The target, a YgjP-like metallopeptidase domain-containing protein: MNTEMHIIRLGDIDVDVVQKDIKNLHLSVYPPTGRVHISAPLRMNLETIRIFAISKLGWIKKQQAKLVNQKREAPREYISRESHRFLGKRYLLKIIEHDAPPKVEIKHKTLEMYVRPNTDTPKRHAVLEEWYRQKLKEMLPELIEKLEKKIPVRVAECRVKKMKTKWGTCNVDARRIWVNLELAKKPLHCLEYILVHEMTHLLERHHNSRFVDYMDHFLPQWRSYKDDLNRYPVSHIDWKY

The starting design, a 76-residue minibinder: MSELLKEVFDELKLENASRDEDGDPIVLVEIMLKDGTAHAMEATEEELRRTLEREGVPEEAIEEVIEIWREVVANQ

This is the structural model for those sequences.
């Protein structure tokens, strides 16, 4: 499998080019910086790729300008009044300095993050992520026990990790389920849907009519819950049932 | 653009059907998602579907975009 990587400069814009086994050109502009990426066929010469990029330069600059305007609204810096979700509800972050180990508490519509003086952004990010992880870890055993009363399977282990492309996975042989850390930000019924979905893979590996029949039986509302999971406009993974 | 597509895309443009080197239909696609991710491609139906799936677009919205893709090809 051959992959070739290049950088093409267009005025002030660097374009990352990856040539790989694909048929057609694909240009992308990604937040928050507006970085530009082109995927191109292995046999396409760099001059053809450059001509394509030039033909899209106006469009690229327009997309980058939109991102710059959005950037003037504060990026995530983990500061007071920043909005963060927990179980589908928005909370305003409040930073409280204290000379003790960090903690996070919910009070009304506020996430109170207690950190030591001079705690920087990466550390605040890690504190909040650990709090999300602990919240999921607290909820999962009881949810799984409840679901095992309805679904004729046994889950040997359930773990939490941050995933880029999936909300969850199931290792059928190990009877182990992983759930995405990002589910802590979604309504609770989205977590329930993901658990039922992954537990059902212990009965049927493929997304076929039998799988759908199981889902209809175990969680009749599952289509509505899937729709809720997919409607929120944060960088998210969608998957087929 | 339907209400569902408006919930997913800030910009959605499909036009100019042609054919790639294998003779497969392709359409010029320019999209922007709500998080600011943007794509410009000349895409077969499968390439468009894969891109939308990778971006986490809901299946119902994917099918609506694919129907537009098919209409553009049919009206060339």
């Amino acid at each position: 499998m051959n992959t070739e990587m290049h950088i093409i400069r267009l005025g002030d814009i660097d374009v990352d080019v990856v040539q790989k086994d694909i048929k057609n050109l694909h240009l992308s502009v990604y937040p928050p910086t507006g970085r530009v990426h082109i995927s191109a066929p292995l046999r396409m010469n760099l001059e053809t790729i450059r001509i394509f990029a030039i033909s899209k330069l106006g469009w690229i600059k327009k997309q980058q300008a939109k991102l710059v305007n959005q950037k003037r609204e504060a990026p995530r810096e983990y500061i007071s009044r920043e909005s963060h979700r927990f179980l589908g509800k928005r909370y305003l972050l409040k930073i409280i300095e204290h000379d003790a180990p960090p903690k996070v508490e919910i009070k009304h519509k506020t996430l109170e993050m207690y950190v030591r003086p001079n705690t920087d952004t990466p550390k605040r990010h890690a504190v909040l992520e650990e709090w999300y992880r602990q919240k999921l870890k607290e909820m999962l055993p009881e949810l799984i026990e409840k679901l095992e009363k309805k679904i004729p399977v046994r889950v040997a282990e359930c773990r939490v990790k941050k995933m880029k492309t999936k909300w969850g996975t199931c290792n059928v042989d190990a009877r182990r389920i992983w759930v995405n850390l990002e589910l802590a930000k979604k309504p609770l019924h989205c977590l329930e849907y993901i658990l039922v979905h992954e537990m059902t893979h212990l009965l049927e590996r493929h997304h076929n009519s039998r799988f759908v029949d199981y889902m209809d039986h175990f969680l009749p509302q599952w289509r509505s819950y899937k729709d809720d999971l997919n409607r929120y406009p944060v960088s998210h993974i969608d998957w087929k049932y | 653009m339907s209400e569902l597509l408006k919930e997913v895309f800030d910009e959605l443009k499909l036009e100019n059907a042609s054919r790639d080197e294998d003779g497969d239909p392709i359409v010029l696609v320019e999209i922007m998602l709500k998080d600011g991710t943007a794509h410009a491609m000349e895409a077969t139906e499968e390439e468009l579907r894969r891109t939308l799936e990778r971006e986490g677009v809901p299946e119902e919205a994917i099918e609506e975009v694919i129907e537009i893709w098919r209409e553009v090809v049919a009206n060339q």

The site centers on a target strand running from H26 to Y30, flanked by a loop bearing K23 and N24 and a helix bearing K56, W59, Q63 and K66. The binder's third strand pairs with the target strand, while its second strand reaches the helix. All complexes described here are models, and the binding outcomes are predicted from them rather than measured. Each round alters the parent, meaning the best design so far.

What does T37G/H39M, in the binder's third strand, do? Predicted affinity decreases sharply, and the parent stays. G37 gives up threonine's packing against target Y30. M39 rests on target S28 but lacks histidine's hydrogen bonds to target H26 and S28. Either loss could contribute.

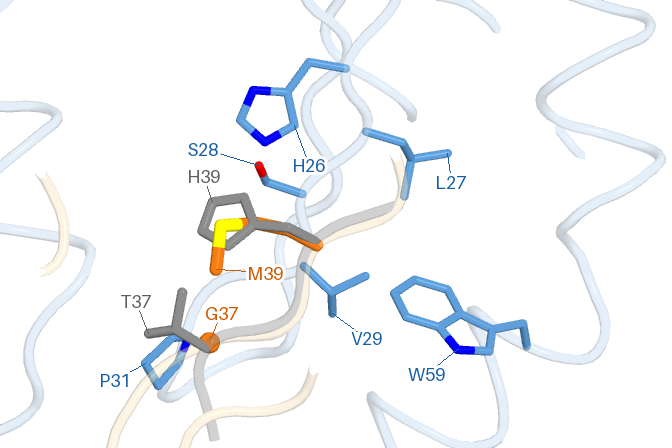
T37G/H39M near target H26, S28, V29 and P31, with old side chains gray, new ones orange and target residues blue. Only one of the repeated predictions is pictured each time, with dashes for its possible hydrogen bonds; the text counts only contacts that most of the models share.

How does E7S/A40S, in the first helix and third strand, compare? Predicted affinity is about the same, and neither substitution is kept. Binder position 7 makes little contact either way. S40 retains the backbone bond to target L27 and adds a hydrogen bond to target K56, perhaps offsetting that lysine's lost salt bridge with binder E30.

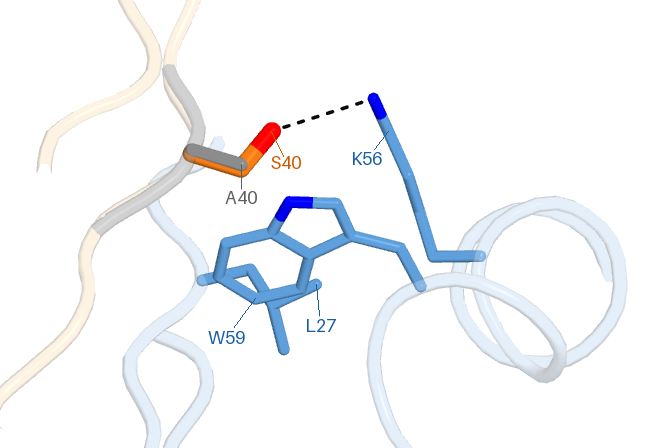
A40S beside target L27, K56 and W59.

What follows from E30P/A38Y, in the second and third strands? The variant is expected to be a far weaker binder, and it cannot be placed reliably on the target. In the parent, E30 and A38 both lie against target W59. Proline may distort the strand, and tyrosine may crowd a space that fits alanine.

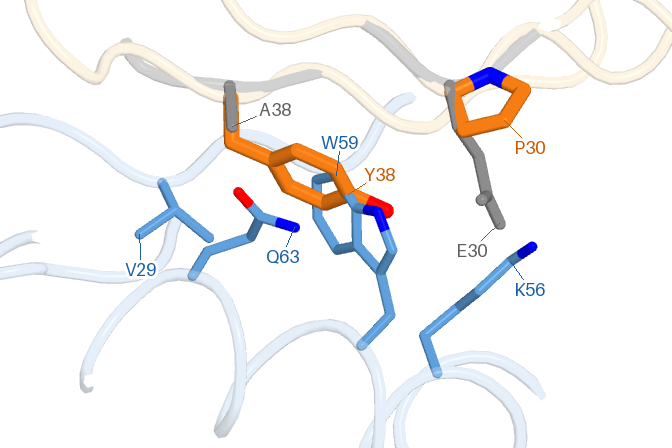
E30P/A38Y overlaid on the parent's pose, with target V29, K56, W59 and Q63.

What about M41K/E59Q, in the third strand and third helix? Predicted affinity decreases steeply. Binder position 59 makes no lasting contact, while K41 still lies against target H26 and even adds a hydrogen bond to it. The contacts do not explain the drop, though a charge may be costly where methionine sat.

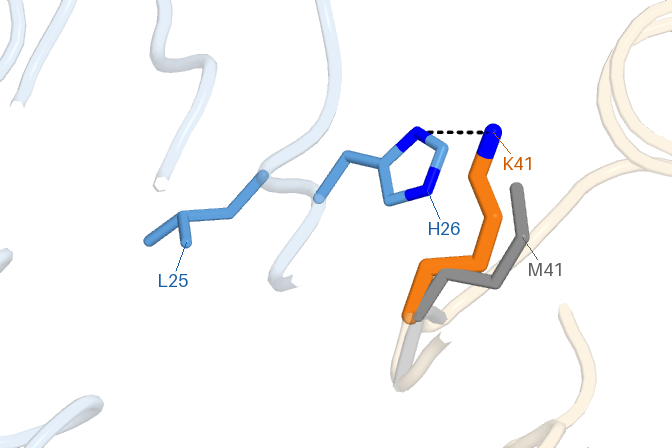
M41K beside target L25 and H26.

Does M32L/E42Y, in the second and third strands, make a difference? Predicted affinity is essentially unchanged, so the parent remains. L32 leans on target K66 as methionine does. Y42 meets target F52, whereas glutamate only grazes target N24 and L25, but the pair brings no net gain.

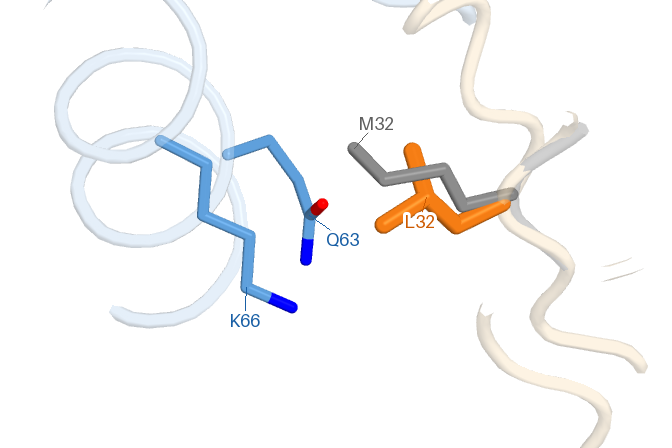
M32L beside target Q63 and K66.

How does I26N/H39Y fare in those same strands? It is expected to be a weaker binder. N26 gains a hydrogen bond to target N24, and Y39 gains one to target Y30. However, histidine's bonds to target H26 and S28 disappear, as do binder E30's contacts with the target helix, apparently a poor trade.

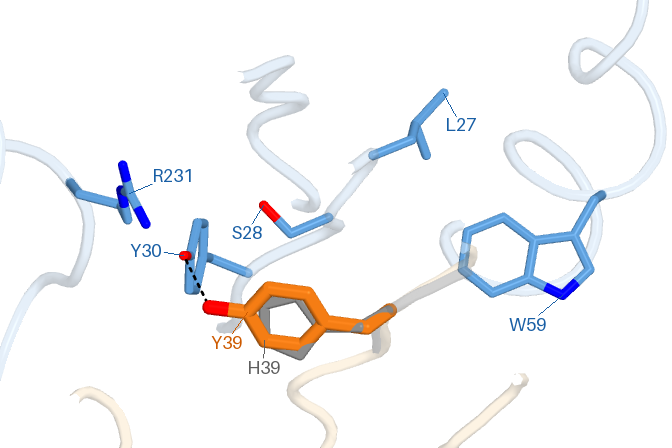
H39Y among target L27, S28, Y30 and W59.

What happens with E30D/E55D, in the second strand and second helix? Predicted affinity decreases. Aspartate keeps the charge but is shorter, and D30 only brushes target K56 and W59, where glutamate forms a salt bridge and packs. D55 loses a faint contact with target Y30. Reach at binder position 30 plausibly matters, though it is not tested alone.

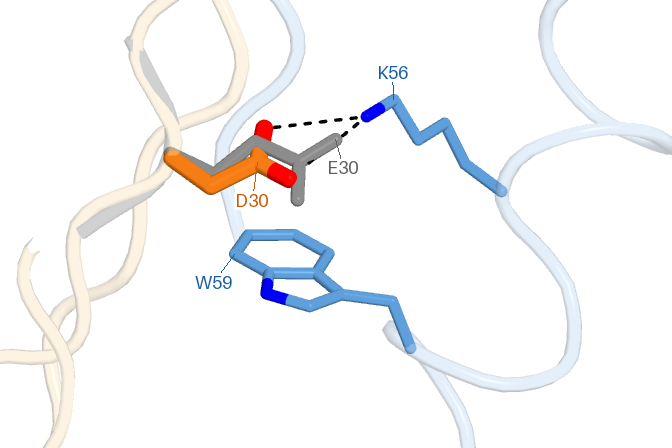
E30D beside target K56 and W59.

What is the effect of T37M/M41Q, both in the third strand? A large decrease in predicted affinity follows. The binder shifts, and neither new side chain holds a steady contact, whereas the old ones lie on target Y30 and H26, respectively. Binder H39 also lets go of target H26, suggesting that these strand contacts depend on one another.

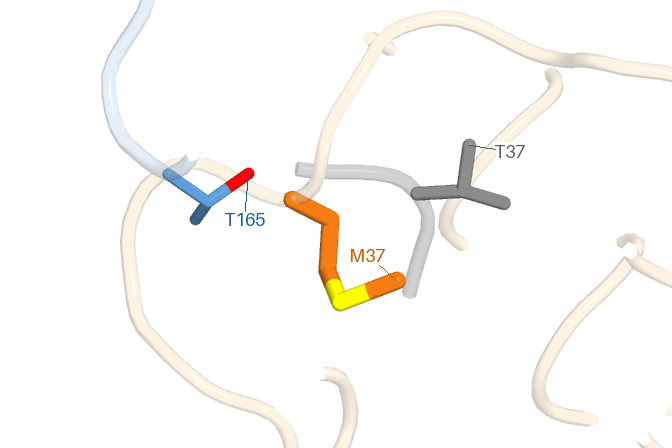
T37M with target T165.

Where does M32Q/E55L, in the second strand and second helix, lead? The model gives a weaker binder. Q32 replaces packing on target K66 with a hydrogen bond, and L55 skims target T165 instead of Y30. The binder also moves, and its T51 comes off target H26, which may outweigh the new bond.

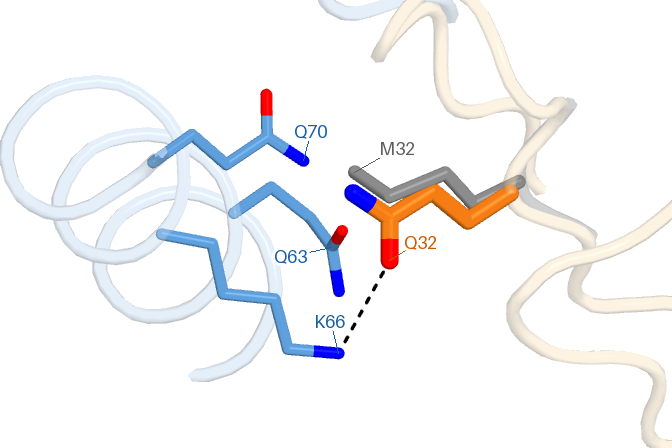
M32Q near target Q63, K66 and Q70.

And L28M/R54E, also in the second strand and second helix? Predicted affinity increases, and this variant becomes the parent. M28 settles against target F52 and K56, where leucine hardly reaches the lysine. E54 gives up a marginal contact with target H26. Methionine's reach may help, as may a more negative binder at this lysine-rich site, but the two effects are not separated.

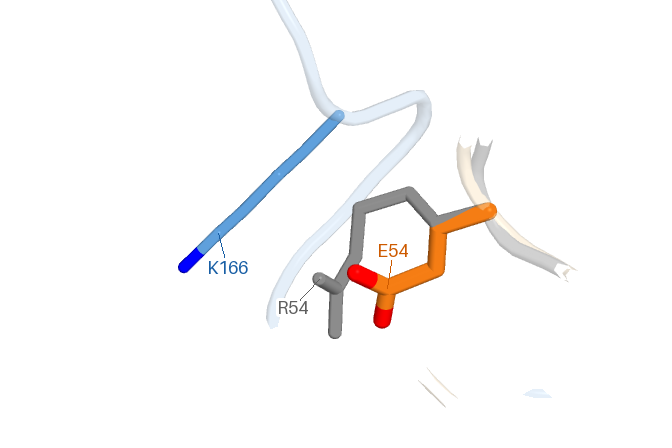
R54E with target K166.

What does M32T/A74K, in the second strand and third helix, bring? The result is expected to be a stronger binder, and both substitutions carry forward. T32 trades packing on target K66 for a hydrogen bond to target Q63, which binder E11 releases. A short polar side chain may suit this spot, although K74, with no steady target contact, could contribute indirectly.

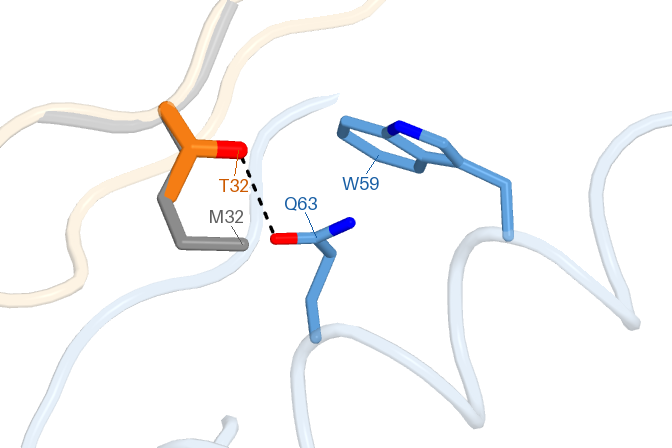
M32T beside target W59 and Q63.

How does this parent respond to D10E/M41W, in the first and third strands? Its predicted affinity decreases. Binder position 10 stays out of steady contact, and W41 lies against target H26 as methionine does. However, the parent's hydrogen bond from D20 to target N24 is lost, along with its backbone pairing from E42 to target L25.

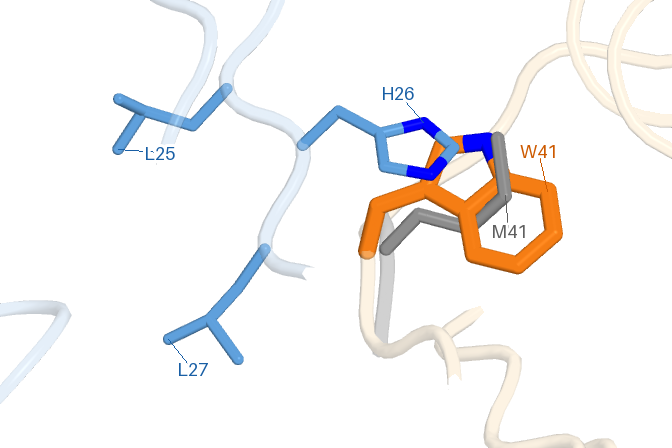
M41W beside target L25, H26 and L27.

What if the pair is M41W/P58S, with the second substitution in a loop? Again a weaker binder is expected. Neither proline nor serine at binder position 58 engages the target. W41 still meets target H26, and the same bonds to target N24 and L25 disappear.

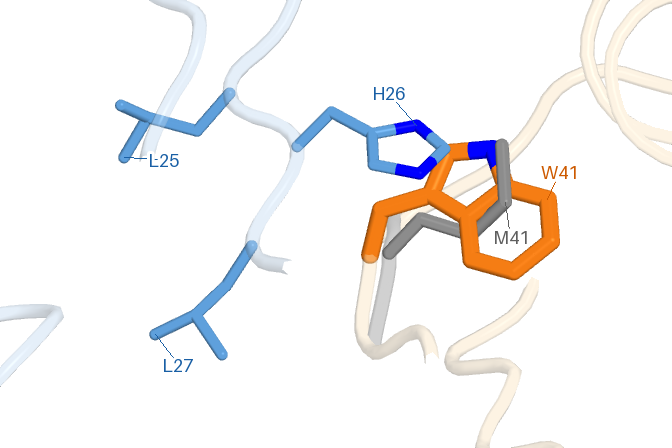
M41W, from M41W/P58S, with target L25, H26 and L27.

And with I31F/M41W, which includes a second-strand substitution? Predicted affinity decreases here too. F31, like isoleucine, only grazes target W59. Binder D20 loses its bond to target N24, and binder H39 and A40 lose their packing on target H26 and K56, respectively. Tryptophan is common to these three rounds, so its bulk probably unsettles nearby contacts.

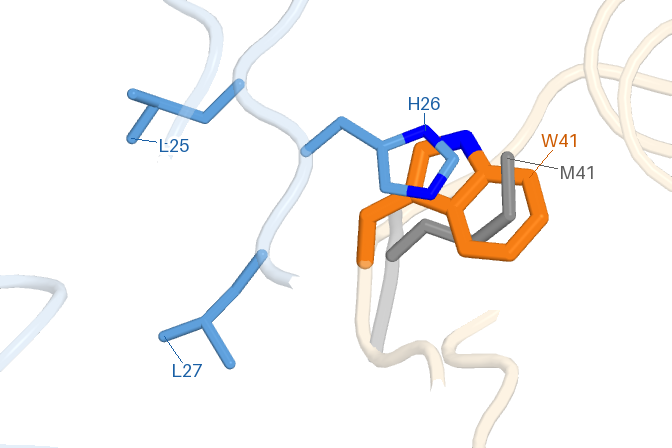
M41W, from I31F/M41W, with target L25, H26 and L27.

What comes of E30L/H39L, in the second and third strands? It is expected to be a much weaker binder. L30 still touches target W59 and L39 touches target S28, but leucine can supply neither the salt bridge to target K56 nor histidine's hydrogen bonds. The binder shifts, suggesting that packing alone cannot replace these polar contacts.

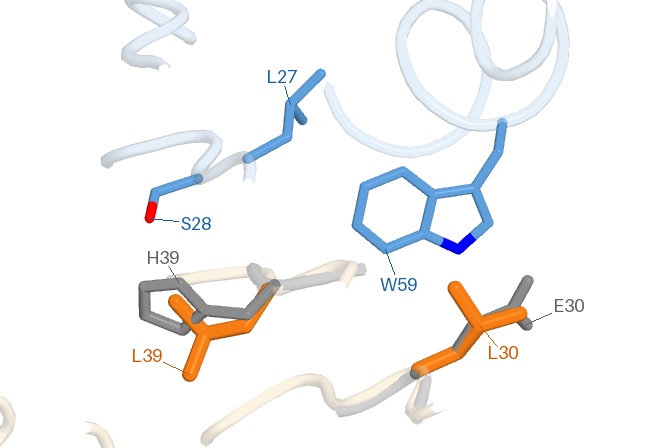
E30L/H39L near target L27, S28 and W59.

How does K34L/M41D, in a loop and the third strand, turn out? Predicted affinity decreases greatly, and no dependable bound arrangement emerges. In the parent, the K34 backbone bonds to target Q70, and M41 covers part of target H26. A short, charged aspartate probably replaces that packing poorly, though the loop substitution may also matter.

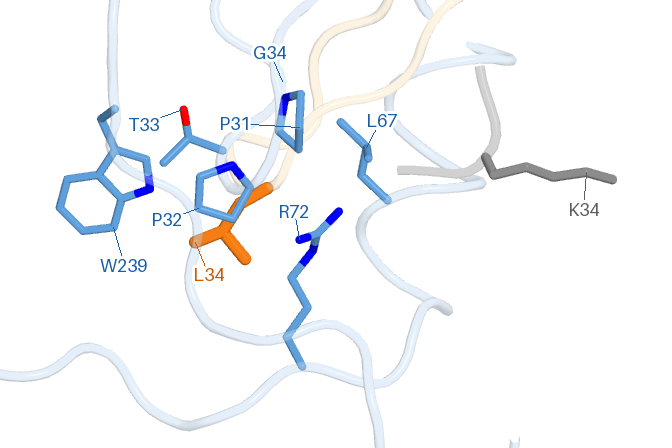
K34L overlaid on the parent's pose, near target P31, P32, L67 and R72.

The best design overall carries L28M/M32T/R54E/A74K and is expected to be a stronger binder than the starting design, with a confidently modeled interface: MSELLKEVFDELKLENASRDEDGDPIVMVEITLKDGTAHAMEATEEELRRTLEEEGVPEEAIEEVIEIWREVVKNQ

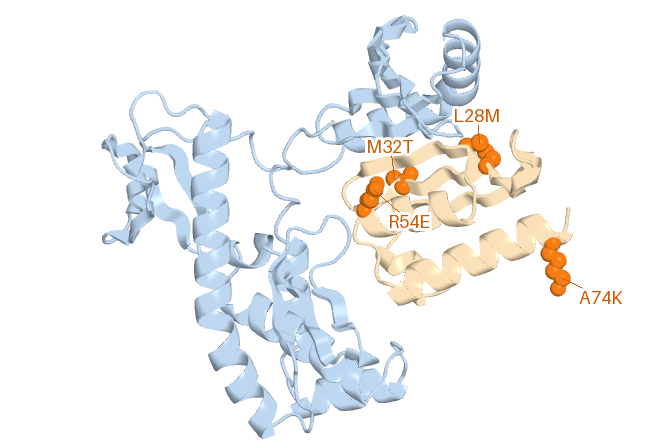
The final complex, with the target pale blue, the binder pale orange and L28M/M32T/R54E/A74K as orange spheres.

For this target, the predictions favor a binder strand whose A38, A40 and E42 pair through the backbone with target V29, L27 and L25. Along that strand they favor T37 against target Y30, histidine at 39 bonding to target H26 and S28, a small side chain at 40, and flexible, nonpolar methionine at 41 against target H26.

Toward the target helix, the favored design offers a full-length glutamate at 30 for target K56 and W59, methionine at 28 against target K56, and threonine at 32 for target Q63, though the latter two each arrive with another substitution. Acidic residues meet the surrounding lysines: binder D20, D22 and D24 at target K23, binder E11 at target K62 and K66, and binder E55 at target K164.

Judging from paired substitutions, the predictions disfavor replacing binder T37 or H39, shortening or neutralizing binder E30, combining a strand proline with bulk at 38, and putting a charged, polar or bulky aromatic side chain at 41.